Interviewer: The target is protein ApaG from Acetobacteraceae: MTSLPAFTARTGDVTVNVRPFWVDEHSDPDEHRYVWLYHVLIENNGQESIQLLSRSWTITDERGSQEQVHGEGVVGEQPIIAAKNSYQYTSGAELKTPSGFMEGIYHMIAPTSGHRFDVTVPAFSLDSPHHIGMTH

The starting nanobody is: QGQLVESGGGLVQPGGSLRLSCADAGDISILSFMAWYRQAPGKERELVARIFDELDIYYADFVKGRFTISRDNAKSTLYLQMNSLKPEDTAMYYCARITLLPPTKHYWGQGTRVTVSA

Predicted complex (target, then binder):
Amino acid sequence: MTSLPAFTARTGDVTVNVRPFWVDEHSDPDEHRYVWLYHVLIENNGQESIQLLSRSWTITDERGSQEQVHGEGVVGEQPIIAAKNSYQYTSGAELKTPSGFMEGIYHMIAPTSGHRFDVTVPAFSLDSPHHIGMTH
Amino acid sequence: QGQLVESGGGLVQPGGSLRLSCADAGDISILSFMAWYRQAPGKERELVARIFDELDIYYADFVKGRFTISRDNAKSTLYLQMNSLKPEDTAMYYCARITLLPPTKHYWGQGTRVTVSA
């Protein structure tokens, strides 16, 4: 796999990096099915453990149609990320258009203090070779 | 889908080792990750380790470098090498396959028992 775009956002001492991948073999443009995987890296550069409780996504397709999704945890868990450590996971997305983007928030807690806070997930593009660009 | 079948559990003394195996009769190329979970009596099932590929592996904090997850796609088999076993590792261990695309589904094996006692 050659170099892929990466999208990064920082919230305080927490950095979120997202790398999407187009998945040709599981997509079917004739059926309007477009599939990506995305790899997420969450780095806790702070002094305390943090725990990912839930996430909120806004998913925007090529036509500007938006879907909002809230769910507990990520990939079936609510990880505790120790100070100066990281957590990574891979997940997938399916659109009915050949391109779009996702953005969101992780809802976190610091377990020792009980302090709740939000961490920004950067907007990241979902692009495919089937995207028909607009020209003038 | 497929049937997940665990093996390799047993009785072992503290400090011992076991290697768990999970045969996945389903198509290994499905967009999913594989995982080991465990459940001690009276406790909730908890993630031990998960793997998407050799660059995307996660271990629960209690593992502390004692366990290694791996998968052999040619053999459609998931492994968990467990070293330096402790009495608190006593549990039923389950293999799981979790789909990456909505709706997220968990496919579970029947489990293999691990008992760590003197």

Designer: All structures and binding effects here are computed, not measured.

Interviewer: Numbering each chain sequentially, what does p.Arg50Phe + p.Leu101Trp do to the binder?

Designer: Predicted binding is reduced. Binder Arg50 originally forms a salt bridge with target Glu77 and a hydrogen bond to target Tyr87, while binder Leu101 rests against target Val35, Gly92 and Ala93. The mutant cannot be placed reliably, and neither mutation can be blamed alone.

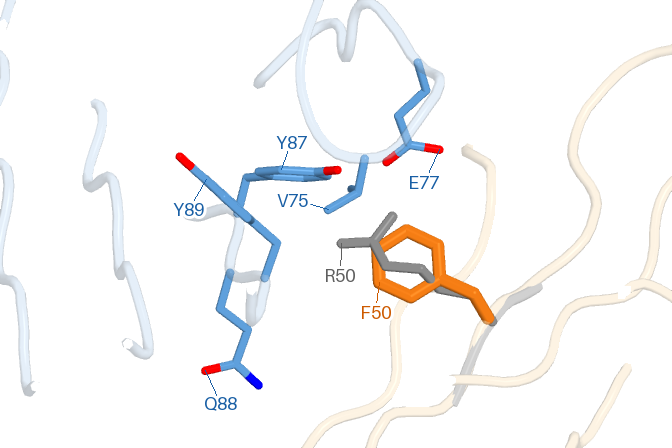
The p.Arg50Phe change is overlaid on the earlier pose, old side chain gray and new orange, with target residues including Glu77 and Tyr87 in blue. Here and below, any dashes link polar atoms that lie close in one sampled model; some don't hold up in repeat predictions, and the text doesn't count them.

Interviewer: What about p.Asp56His + p.Tyr58Met in CDR2?

Designer: The calculation disfavors it. Binder Asp56 hydrogen-bonds to target Thr90, and binder Tyr58 lies against target Glu77 and Tyr87. Disturbing either could matter, but the mutant's position is too uncertain to tell.

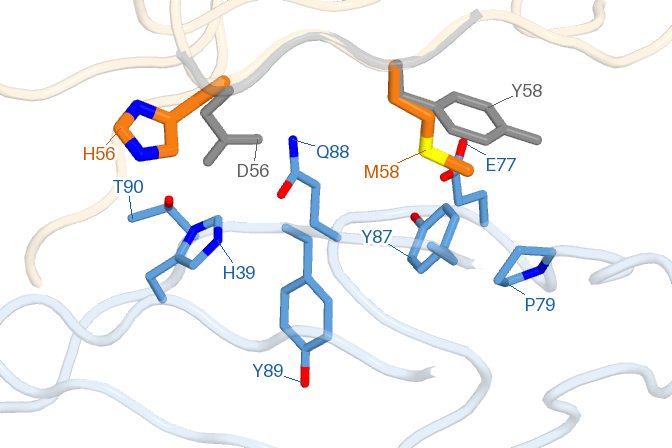
The p.Asp56His + p.Tyr58Met overlay includes target Glu77, Tyr87 and Thr90.

Interviewer: And p.Arg50Gly by itself?

Designer: It is a poorer predicted binder, with no dependable bound arrangement. Glycine has no side chain to reach target Glu77 or Tyr87, which suggests that this CDR2 arginine helps anchor the complex.

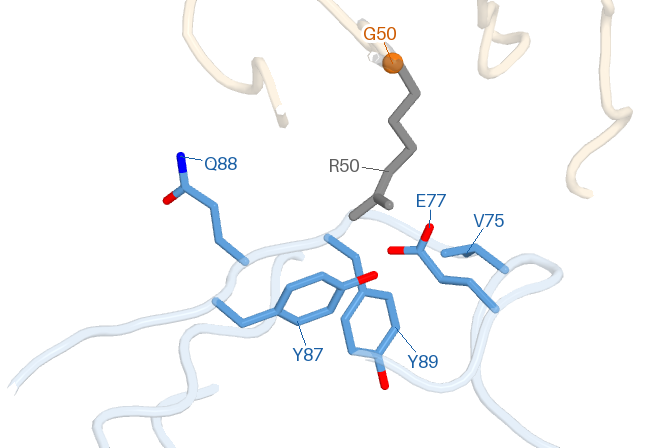
The p.Arg50Gly overlay appears with target Glu77 and Tyr87.

Interviewer: How does p.Leu100Val + p.Thr104Tyr fare in CDR3?

Designer: Predicted binding is improved, and both mutations carry forward. The smaller Val100 gives up contact with target Leu37 and Thr90, but still touches target Ser91 and pairs backbone to backbone with target Gly92. Tyr104 hydrogen-bonds to that glycine's backbone, where threonine had no steady contact. Binder framework Tyr37 also gains a hydrogen bond to target Glu77. The longer reach of Tyr104 may help, though the mutations' effects cannot be separated.

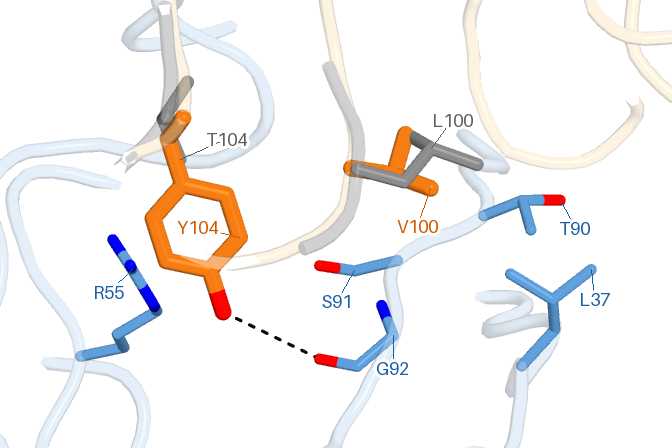
The p.Leu100Val + p.Thr104Tyr changes are shown with target Leu37, Ser91 and Gly92.

Interviewer: On that background, what comes of p.Ser29Tyr + p.Arg50Ile?

Designer: The mutant is a far poorer predicted binder. In the best design so far, CDR1 Ser29 only grazes target His26, while binder Arg50 hydrogen-bonds to target Tyr87 and the backbone of target Gln88. Isoleucine's side chain cannot do that, but with no reliable placement, a role for Tyr29 remains possible.

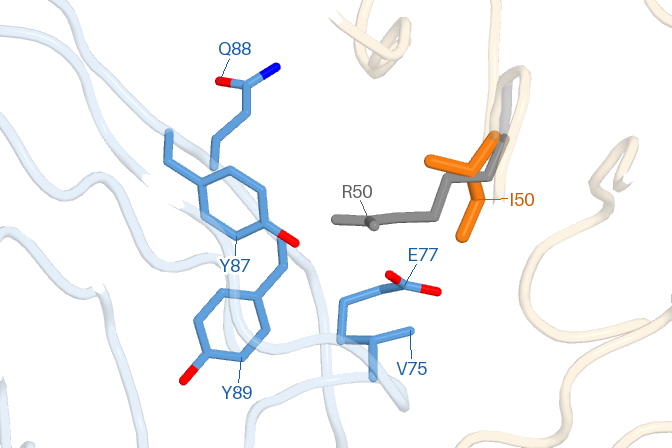
The p.Arg50Ile overlay includes target Tyr87 and Gln88.

Interviewer: What happens with p.Phe33Tyr + p.Asp56Gln?

Designer: Predicted binding is essentially unchanged, so the pair is not kept. CDR1 Tyr33 adds a hydrogen bond to the backbone of target Thr90. Binder Gln56 still bonds to that threonine, but loses aspartate's bond to its backbone and the contact with target Tyr89. Elsewhere, binder Ile98 and His106 settle against target Val75 and Gly76 respectively, while binder Tyr58 leaves target Tyr87.

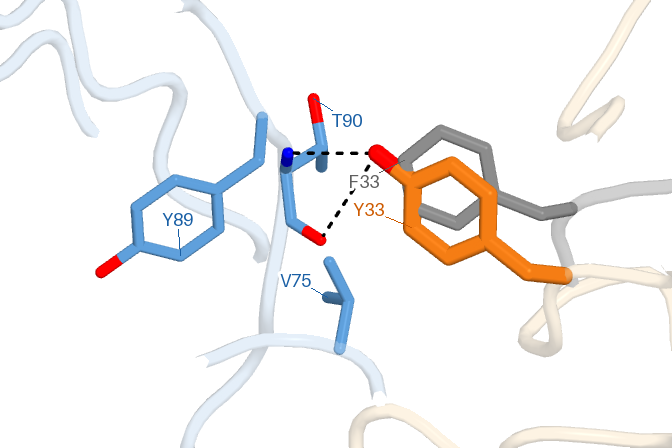
The p.Phe33Tyr change is drawn with target Val75, Tyr89 and Thr90.

Interviewer: And p.Phe33Tyr alone?

Designer: It is strongly favored by the calculation and becomes the best design so far. The ring still sits against target Val75 and Thr90, and the added hydroxyl bonds to the threonine's backbone. Binder Ile98 again meets target Val75. Tyrosine seems to add a polar anchor without sacrificing packing, a benefit that p.Asp56Gln apparently offsets in the pair.

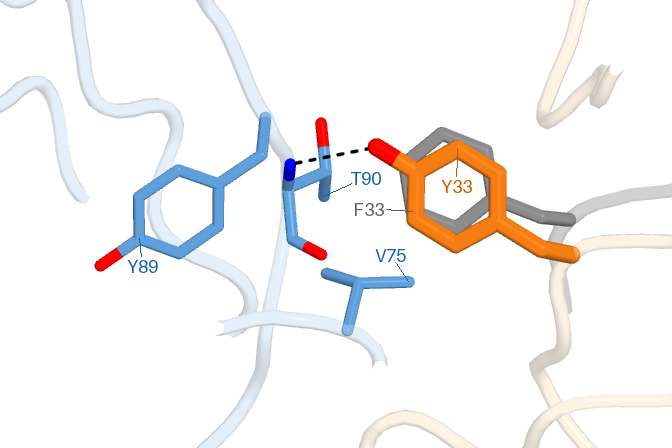
The single p.Phe33Tyr change appears beside target Val75, Tyr89 and Thr90.

Interviewer: Where does p.Arg50Gln + p.Leu101Met lead?

Designer: Predicted binding is sharply reduced. Gln50 holds none of arginine's contacts with target Val75, Tyr87 and Gln88, and binder Tyr104 loses its bond to target Gly92. Met101 keeps leucine's partners, so the shorter, neutral glutamine is the likelier cause, though it is not isolated.

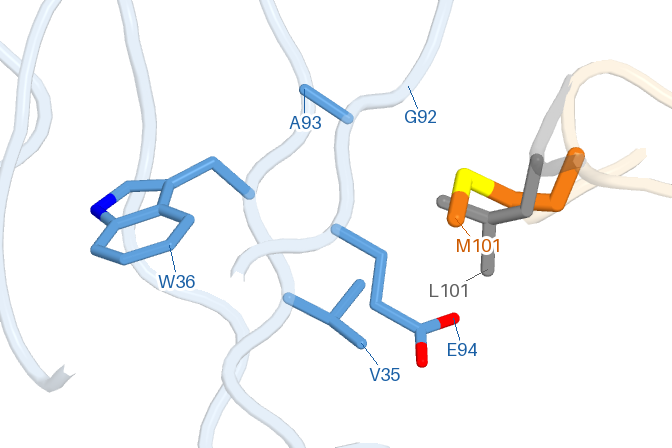
The p.Leu101Met change is shown with target Val35, Gly92 and Ala93.

Interviewer: What about p.Phe52Tyr in CDR2?

Designer: That gives a poorer predicted binder. Phenylalanine covers target Leu37 and Thr90, whereas tyrosine keeps only the threonine. Binder Ile30 picks up target Leu37, but binder Tyr33 loses its packing against target Thr90, and binder Arg50 its bond to target Gln88. The hydroxyl may unsettle a snug nonpolar fit.

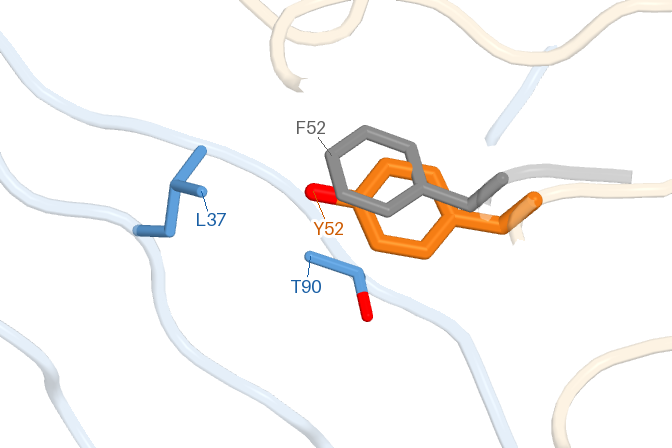
Target Leu37 and Thr90 accompany p.Phe52Tyr.

Interviewer: How does p.Arg50Val compare?

Designer: It is heavily disfavored by the calculation, and no trustworthy pose emerges. Short, nonpolar valine cannot supply arginine's hydrogen bonds to target Tyr87 and Gln88, which plausibly explains the drop.

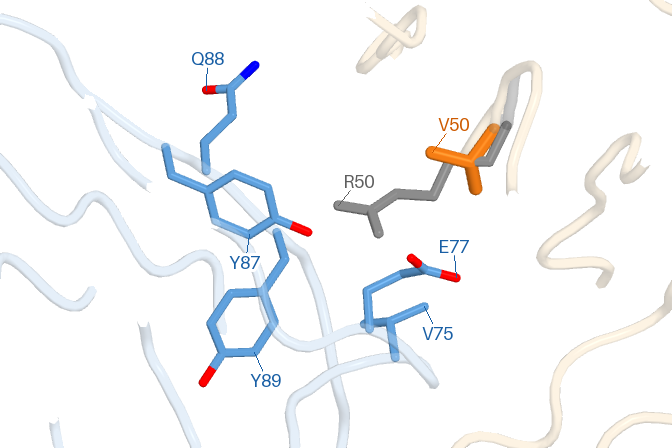
The p.Arg50Val overlay includes target Val75, Tyr87 and Gln88.

Interviewer: And p.Asp56Glu?

Designer: Predicted binding stays about level, so aspartate remains. The longer acid keeps a hydrogen bond to target Thr90 and reaches target Tyr89. That gain may be balanced by binder Tyr33 losing its packing against target Thr90 and binder Arg50 its bond to target Gln88.

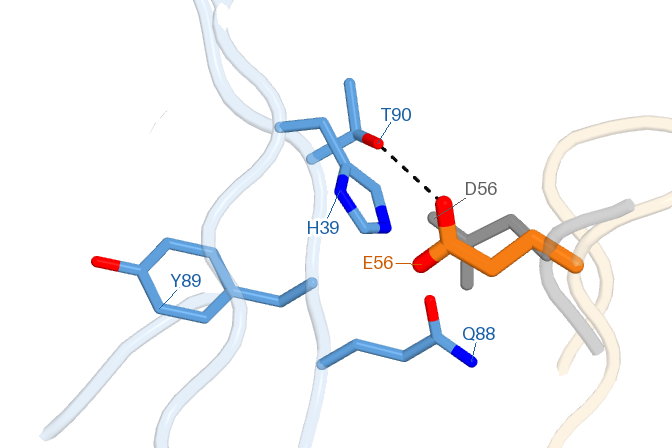
The p.Asp56Glu change appears with target Tyr89 and Thr90.

Interviewer: What does p.Leu55Asp do next door?

Designer: The calculation shows no real preference, and leucine stays. Leucine only brushes target Gln88, while aspartate makes a backbone hydrogen bond to it. Such a bond needs no particular side chain, perhaps explaining the indifference.

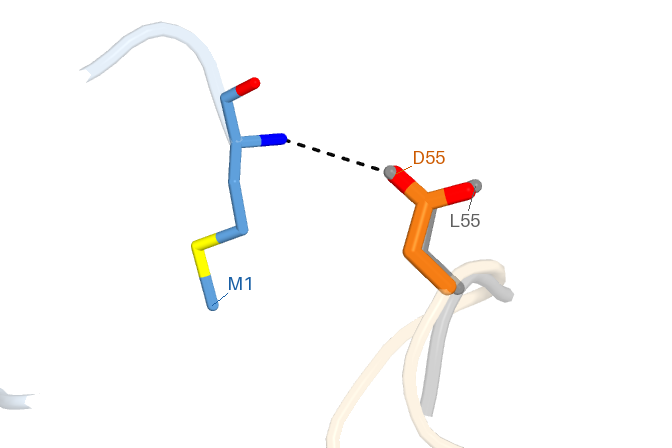
The p.Leu55Asp change is drawn with target Met1.

Interviewer: What about p.His106Phe in CDR3?

Designer: Predicted binding is about the same, and histidine is retained. It skims target Val75 and Gly76, whereas phenylalanine rests more fully on the glycine, apparently adding little.

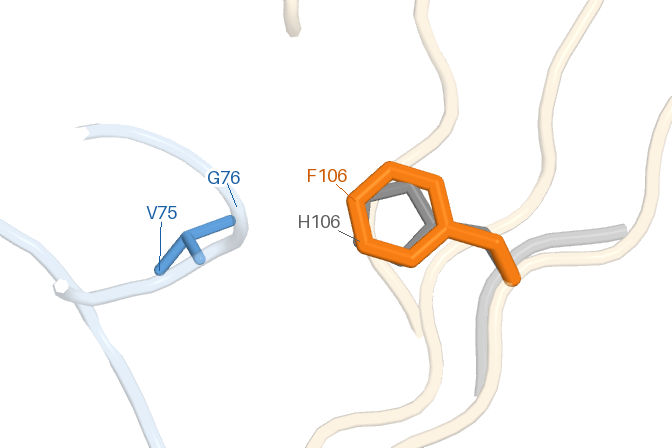
Target Val75 and Gly76 are shown with p.His106Phe.

Interviewer: How does p.Phe52Thr fare?

Designer: It is a much poorer predicted binder. Threonine loses the ring's contacts with target Leu37 and Thr90, probably because it is too short, and binder Arg50 slips off target Val75.

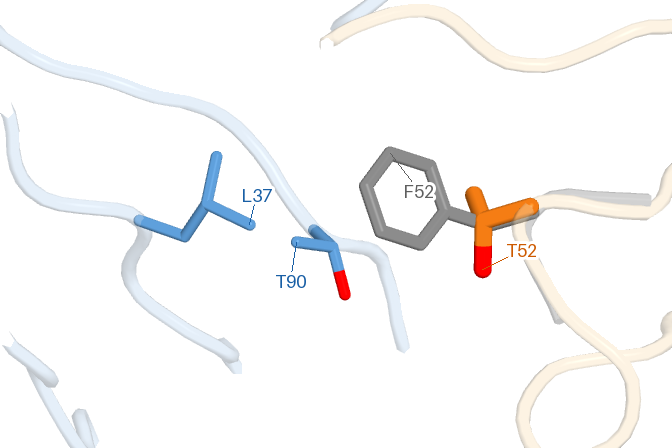
The p.Phe52Thr change appears with target Leu37 and Thr90.

Interviewer: And p.Val100Tyr?

Designer: Predicted binding is greatly reduced. Tyrosine keeps the backbone pairing with target Gly92 and adds contacts, including target Val35 and Leu37, while binder Asp56 and Tyr104 gain packing too. However, binder Leu101 loses target Val35, binder Ile98 loses target Val75, and binder Arg50 loses its bond to target Gln88. The large ring may displace its neighbors, but the contacts alone do not explain so large a fall.

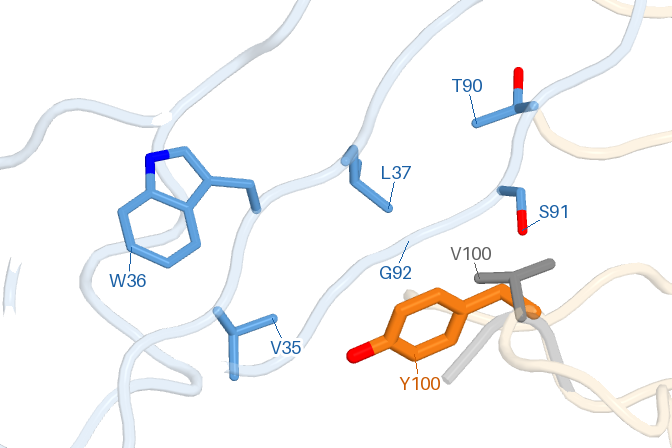
The p.Val100Tyr change is shown with target Val35, Leu37, Ser91 and Gly92.

Interviewer: What results from p.Phe52Met + p.Leu101His?

Designer: The mutant is disfavored by the calculation. Met52 retains target Thr90 but not target Leu37, and the more polar His101 loses leucine's hold on target Val35, Gly92 and Ala93. Either loss of nonpolar packing could contribute.

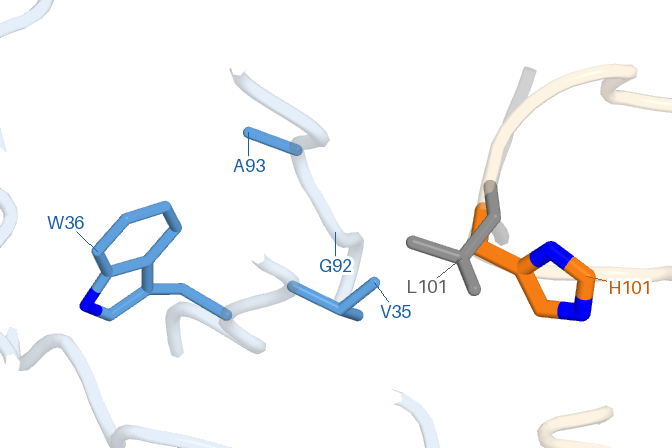
The p.Leu101His change appears with target Val35, Gly92 and Ala93.

Interviewer: Which design comes out best overall?

Designer: The one carrying p.Phe33Tyr + p.Leu100Val + p.Thr104Tyr, a far better predicted binder than the start: QGQLVESGGGLVQPGGSLRLSCADAGDISILSYMAWYRQAPGKERELVARIFDELDIYYADFVKGRFTISRDNAKSTLYLQMNSLKPEDTAMYYCARITVLPPYKHYWGQGTRVTVSA

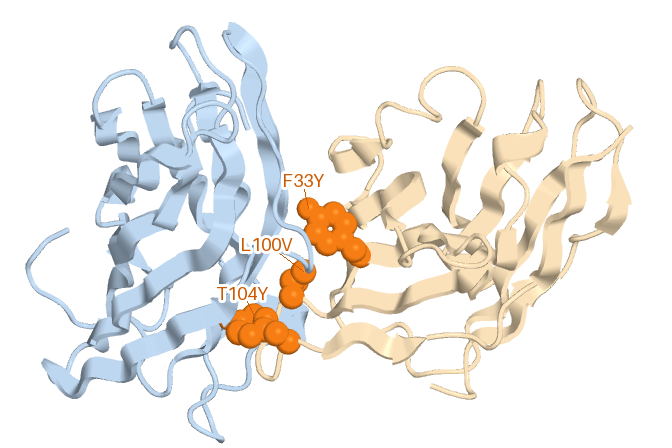
The final complex shows the target in pale blue and the binder in pale orange, with binder Tyr33, Val100 and Tyr104 side chains as orange spheres.

Interviewer: So what does this target want from a binder?

Designer: The predictions favor hydrogen bonds along the target strand from Tyr87 to Gly92, especially to its backbone, flanked by nonpolar packing against target Val35, Leu37 and Val75. On the binder, that means tyrosine at 33 for its ring and hydroxyl, long, hydrogen-bonding arginine at 50, and a nonpolar phenylalanine ring at 52. In CDR3, they favor compact Val100 together with Tyr104, and probably a nonpolar residue at 101, although that position never changes alone.

Binder position 56 accepts either acid for bonding to target Thr90, and the mutations at binder positions 55 and 106 make little difference. The predictions argue against replacing the binder's Arg50, shrinking its Phe52 or adding a hydroxyl there, and putting a bulky tyrosine at 100.